The target is a protein from Kouleothrix sp. that belongs to the AbiEii/AbiGii toxin family of nucleotidyl transferases. Its site is a patch of loops, strands and helices, and the binder facing it is a helical minibinder of 84 residues.

Target sequence: MSIPLAATMCVPQPLLAVVRLITDQLRGTPITWAVTGSCALLLQGIPVAVHDIDLRTTATDAYALEALFHGYQKRAVAFARTDRVQSHFGALEINRMQVEIIGDIATSAP

Starting binder sequence: MSLVERMFVALLAGQQVDHGQYAKEVRQLPSVKERIRWLRREKAVAERILRENPGLSKKTRFNLLVILDMLEDLLEVYEKQAAQ

The two are predicted to dock like this:
């Protein structure tokens, strides 16, 4: 993980605690994941307000994330369709922070 | 060659990429207008790569989607600043 040290000094402690929990639980697993969204910007030193954490992952690993974090489940991971995008989407709540799980995006429906 | 094209070549070669490189490089540009112009160009290239390469491995596709997320989020920041 290449989070700059200066950026971590500017990140609110409750947010950083949730990011650390996620990172610690995922360390050593084969799960493909990354923080995206406003949280990723803040971790990279761009000063933005963060209201939730977005985790991008693969379609398969979205379900692995759900299983690993089942005690925090807010919304079960399921295939969801929007106008042009299909994703495996779910949500967790960790220490009152919503964490969204975004498993891949099908840019074209079969 | 654009940054996303360099990252794509690295991904095809099995190398890891640092998606945070966008946050580093965008801040080196001297104005909000230049940041927006660069980010829009990078986003267009990323979208073209995804469109033109439907058979990419799941991991390469994942990394391109993370890049696109970063570009879209950075554009939102600077487009909001330009609107002030």
């Amino acid at each position: 993980m290449s989070i700059p040290l200066a950026a971590t000094m500017c990140v609110p402690q409750p947010l950083l605690a949730v990011v650390r929990l996620i990172t610690d639980q995922l360390r050593g697993t084969p799960i493909t994941w990354a923080v995206t969204g406003s949280c990723a910007l803040l971790l990279q030193g761009i000063p933005v307000a963060v209201h939730d954490i977005d985790l991008r992952t693969t379609a398969t690993d979205a379900y692995a994330l759900e299983a690993l974090f089942h005690g925090y489940q807010k919304r079960a991971v399921a295939f969801a369709r929007t106008d042009r995008v299909q994703s495996h989407f779910g949500a967790l709540e960790i220490n009152r922070m919503q964490v969204e799980i975004i498993g891949d995006i099908a840019t074209s429906a079969p | 060659m654009s940054l996303v094209e360099r990252m794509f070549v690295a991904l095809l070669a099995g190398q890891q990429v640092d998606h945070g490189q966008y946050a580093k490089e965008v801040r080196q540009l001297p104005s909000v207008k230049e940041r927006i112009r660069w980010l829009r160009r990078e986003k267009a290239v990323a979208e073209r790569i995804l469109r033109e390469n439907p058979g990419l491995s799941k991991k390469t596709r994942f990394n391109l989607l993370v890049i696109l997320d970063m570009l879209e989020d950075l554009l939102e920041v600077y487009e909001k600043q330009a609107a002030q």

The site takes in target residues T32 to G37, a stretch around L41, Q44 and I46, the run from R56 to T60, and a loop at D104 to A106. The binder meets it mainly with helix 4, joined by helix 2. All structures and binding changes here are computed predictions rather than measurements. Each step mutates the baseline, meaning the best design so far.

Which direction does binding move with R to K at position 27 and F to Y at position 62? Sharply downward, the prediction says. On binder helix 2, R27 hydrogen-bonds to the backbone of target Q44 and G45, while lysine keeps only the Q44 bond. On helix 4, F62 nestles against target T32, W33, A34, R56 and T57. Tyrosine stays there and adds hydrogen bonds to the W33 and A34 backbone, so new bonds alone do not guarantee a better design.

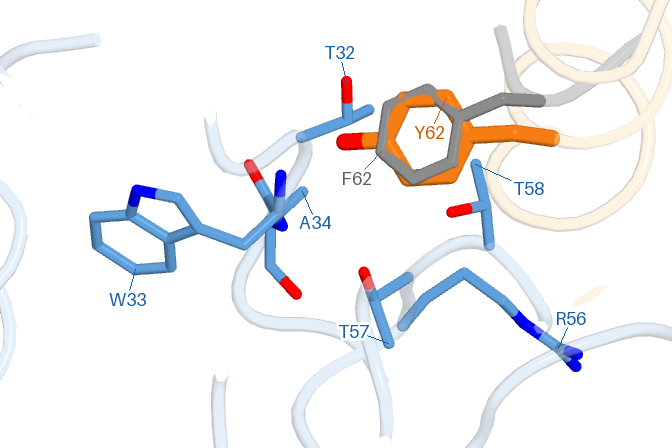
F to Y at position 62 near target T32 to A34 and R56 to T58, with the old side chain gray, the new one orange and target residues blue. The close-ups each come from a single predicted structure, whose polar contacts are dashed; the description keeps to bonds found in a majority of the models.

Will F to Y at position 62 alone let the binder engage the target more strongly? No, far less strongly, by prediction. The well-seated phenylalanine gives way to a variant that cannot be placed reliably on the target. Tyrosine adds only a hydroxyl, so this spot may lack room for it or may bury it at a cost.

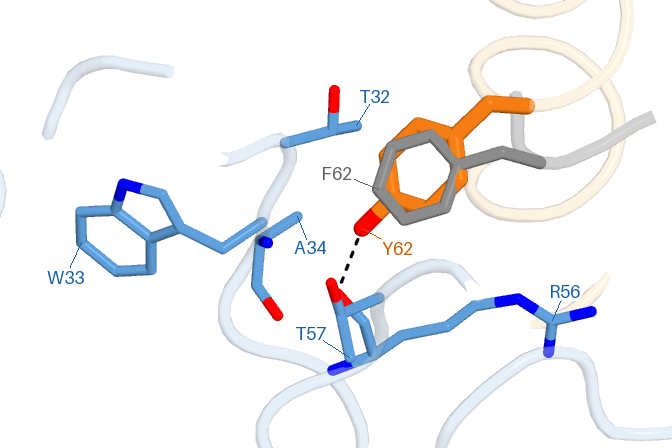
F to Y at position 62, with target T32, W33, A34, R56 and T57.

Is the variant with F to V at position 62 likely to gain or lose affinity? Likely to lose it. Valine still touches target T32, R56 and T57 but no longer reaches W33 or A34, and binder V66 also loses A34. Being hydrophobic seems insufficient without the ring's reach.

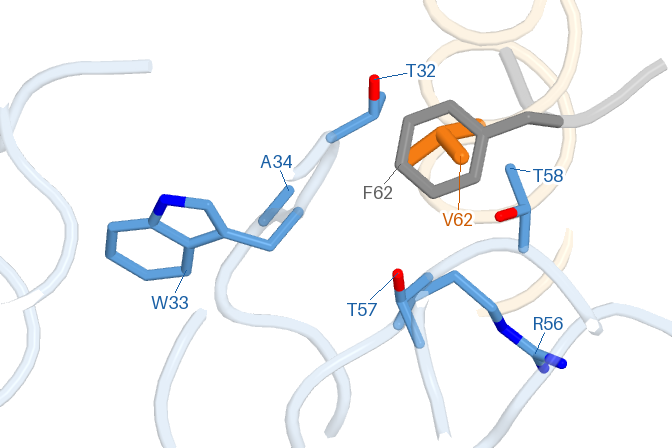
F to V at position 62, with target T32 to A34 and R56 to T58.

Where does binding go with R to M at position 27 and R to V at position 61? Nowhere; the prediction stays flat. Methionine still rests on target I46 but cannot make arginine's backbone hydrogen bonds. On helix 4, valine gives up R61's salt bridge to target D104 and its bond to the I105 backbone. These polar links appear dispensable, perhaps because water can replace them.

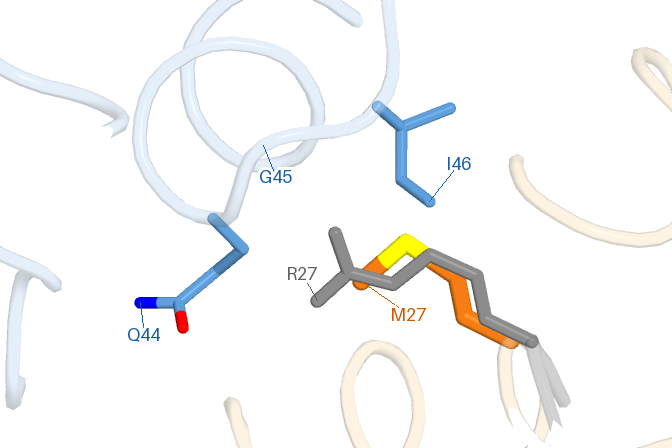
R to M at position 27, with target Q44, G45 and I46.

Will F to R at position 62 and D to E at position 69 strengthen the binder's hold? No, the predicted hold is much weaker. In the baseline, D69 on helix 4 touches target T36 and forms a salt bridge with R56. The variant has no trustworthy placement to compare. A positive charge replacing the ring beside target R56 is a plausible problem, though the longer glutamate may contribute.

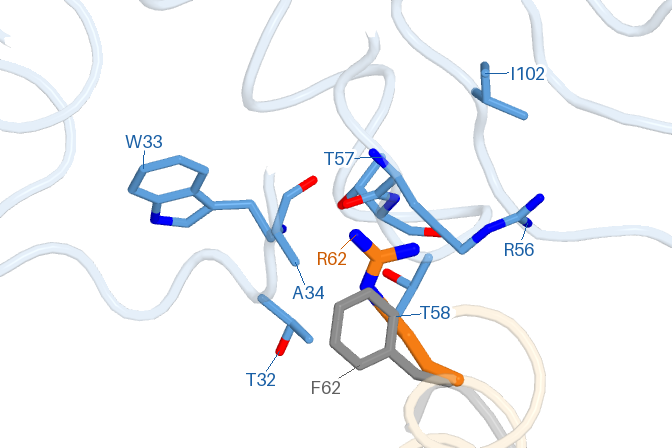
F to R at position 62, laid onto the baseline's pose, with target residues including W33, R56 and I102.

Is affinity likely to rise or fall with R to I at position 61? Likely neither; it probably holds. Isoleucine trades the polar links to target D104 and I105 for a nonpolar contact with A106, again suggesting that this salt bridge is optional.

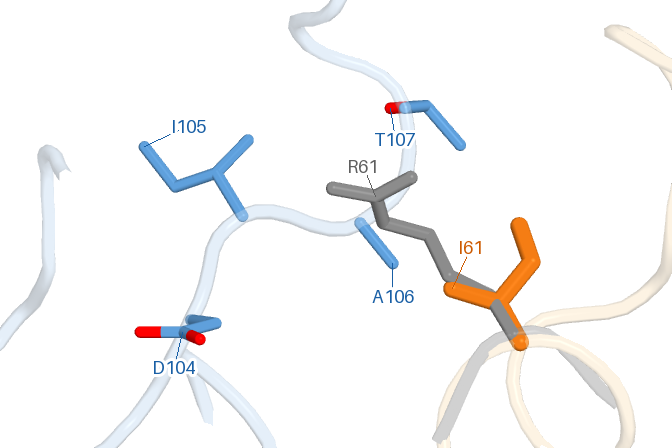
R to I at position 61, with target D104 to T107.

Which way does binding move with Y to F at position 78? It is predicted to stay level. This tyrosine, late in helix 4, only grazes target I46, and phenylalanine makes no lasting contact. The hydroxyl seems to matter little at this fringe.

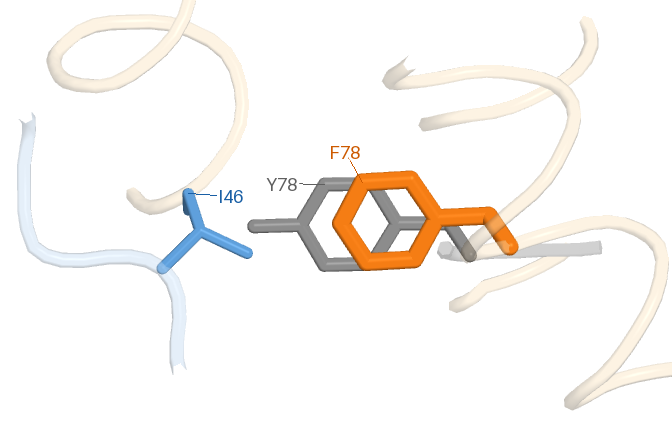
Y to F at position 78, with target I46.

Will R to K at position 48 and K to E at position 58 let the binder engage more strongly? Yes, the predicted binding is stronger, and both mutations enter the baseline. Position 48, on helix 3, has no stable contact with either side chain. On helix 4, K58 only brushes target T60, whereas glutamate lies against target T58 and hydrogen-bonds to both the backbone and side chain of T60. Binder D69 also gains a bond to target T36. A carboxylate is well suited to accepting bonds from an amide and a hydroxyl, although this paired step cannot assign the gain to either mutation.

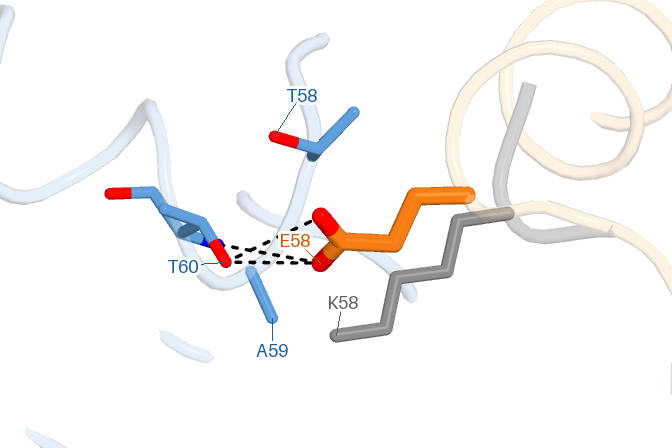
K to E at position 58, with target T58, A59 and T60.

Is the variant with E to R at position 58 and F to M at position 62 likely to gain or lose affinity? A loss is expected. Arginine stays against target T58 but drops the T60 bonds, while methionine keeps most of the ring's neighbors but misses target A34. Either the lost acceptor or the more flexible filling could be responsible.

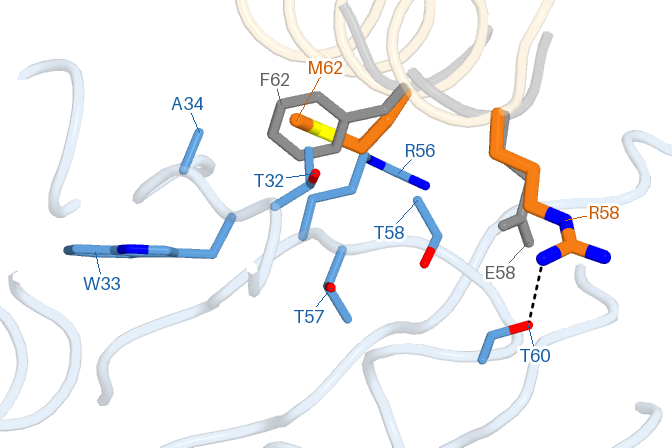
F to M at position 62 and E to R at position 58, with target T32 to A34, R56 to T58 and T60.

Which direction does binding take with L to M at position 65? Neither; the computed result is about the same. Leucine on helix 4 touches target R56, D104 and I105, and methionine retains R56 and I105. One medium-sized nonpolar side chain apparently stands in for another.

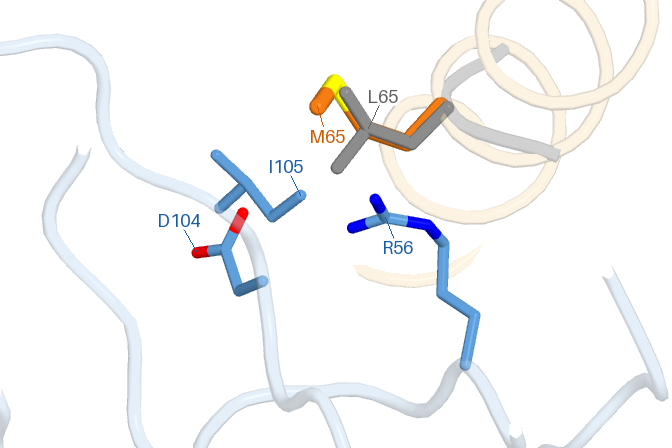
L to M at position 65, with target R56, D104 and I105.

Will D to S at position 73 make the binder engage more strongly? No, about as strongly, as modelled. Aspartate on helix 4 sits against target G37 and L41 and hydrogen-bonds to the G37 backbone. Serine keeps both neighbors without that bond, so the charge appears unnecessary.

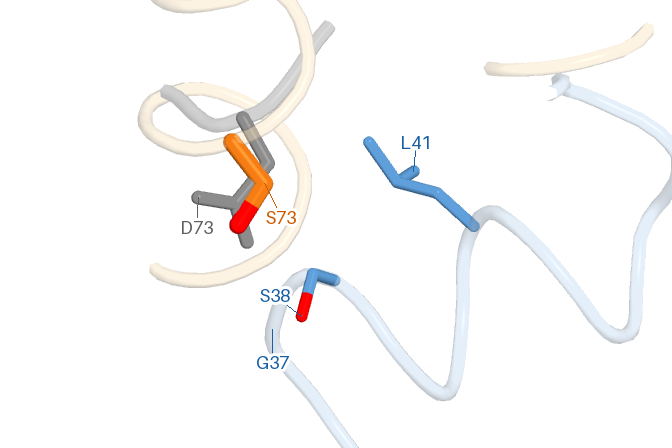
D to S at position 73, with target G37, S38 and L41.

Should we expect a gain or a loss from F to I at position 62 and D to Y at position 73? A large loss of affinity is predicted. Isoleucine leaves target T32, W33, A34 and R56, touching only T57, T58 and D104. The bulky tyrosine keeps target L41 but loses G37, and binder E58 loses its bonds to target T60. Together the mutations seem to unseat helix 4.

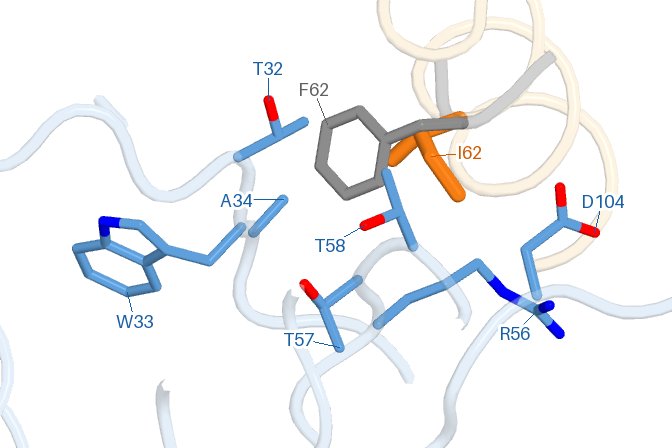
F to I at position 62, with target T32 to A34, R56 to T58 and D104.

Which direction does binding move with D to N at position 73? Upward, in the prediction, and N73 joins the baseline. Asparagine stays against target G37 and L41, while the bond to the G37 backbone passes to binder D69. Binder R61 and L65 lose their contacts with target I105. Serine also removes the charge yet brings no gain, so the benefit may come from being neutral while keeping aspartate's size.

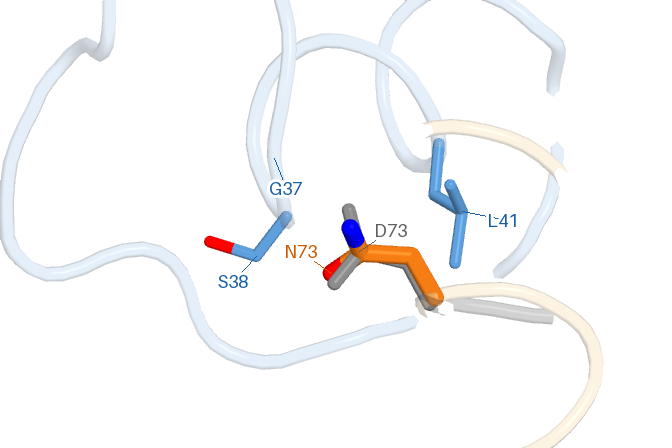
D to N at position 73, with target G37, S38 and L41.

Will P to K at position 54 and N to D at position 63 tighten the interaction? No, its predicted strength is about the same. Neither the loop position 54 nor position 63 on helix 4 holds a target contact, before or after. Binder K59 and M70 newly touch target T32 and L41, respectively, without evident benefit.

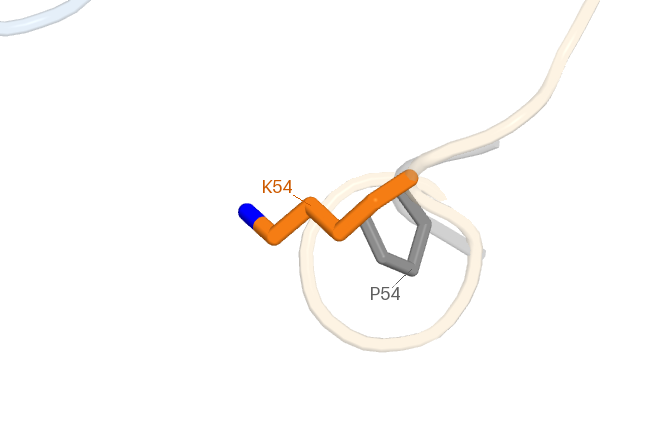
P to K at position 54, with no target residue near enough to draw.

Is the variant with L to V at position 39 likely to gain or lose affinity? Likely to lose it. Neither side chain at this helix 3 position makes a lasting target contact, so direct contacts do not explain the result. Binder E58 does lose its bond to the target T60 backbone, which might reflect a shift within the binder's fold.

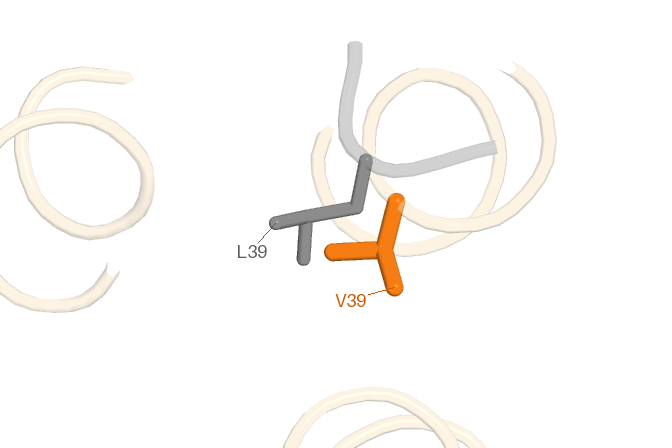
L to V at position 39, with no target residue near enough to draw.

Where does binding move with G to K at position 20 and E to M at position 58? Steeply downward, by prediction. On helix 2, lysine presses against target Q44, which glycine hardly reaches. Methionine keeps target T58 but loses the T60 bonds, and binder D69 loses its bond to target G37. The missing carboxylate is a reasonable suspect, though added bulk at position 20 could also hurt.

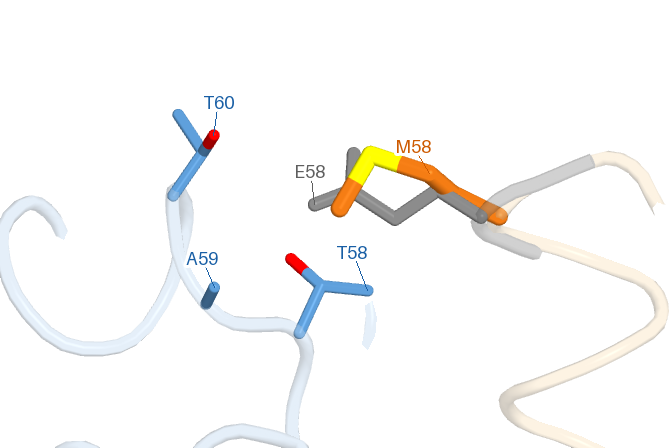
E to M at position 58, with target T58, A59 and T60.

Will E to Q at position 58 and R to N at position 61 let the binder engage more strongly? No, weaker binding is predicted. Glutamine touches target T58 but, despite its similar shape, does not reproduce glutamate's bonds to T60. Asparagine loses the salt bridge to target D104. Since earlier variants shed that bridge harmlessly, position 58 is the likelier cause, though it is not tested alone.

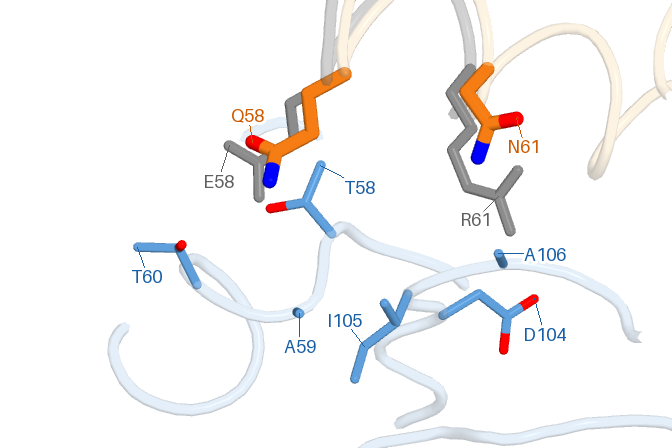
E to Q at position 58 and R to N at position 61, with target T58 to T60 and D104 to A106.

The best design overall carries R to K at position 48, K to E at position 58 and D to N at position 73. It is predicted to bind far better than the start, and its interface is modelled with confidence.

Final binder sequence: MSLVERMFVALLAGQQVDHGQYAKEVRQLPSVKERIRWLRREKAVAEKILRENPGLSEKTRFNLLVILDMLENLLEVYEKQAAQ

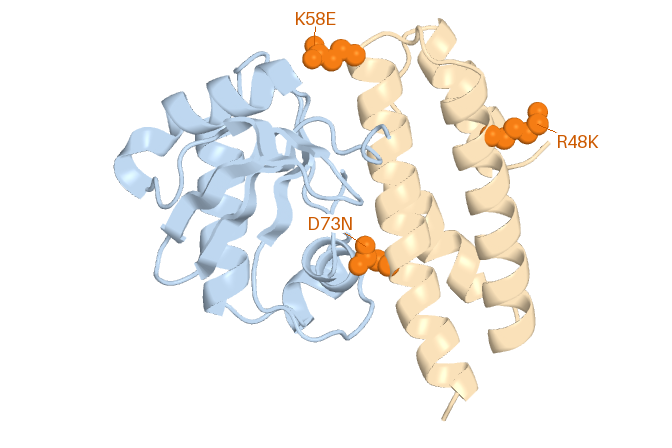
The whole final complex, with the target pale blue, the binder pale orange and side chains that differ from the start as orange spheres.

For this target, the predictions favor an interface carried by binder helix 4. They most clearly favor phenylalanine at position 62, set between target T32 to A34 and R56 to T58. They also favor glutamate at position 58 to bond with target T60, although that evidence comes from paired mutations, and neutral asparagine at position 73 against target G37 and L41. The best design keeps D69 paired with target R56, and nonpolar V66, L74 and V77 against target A34, L41 and I46, respectively, though none of these is mutated alone. Binder positions 27, 61, 65 and 78 allow some variation. The predictions argue against replacing F62, even with tyrosine, against giving up the carboxylate at position 58, and against shortening L39 to valine, although it lies outside the interface.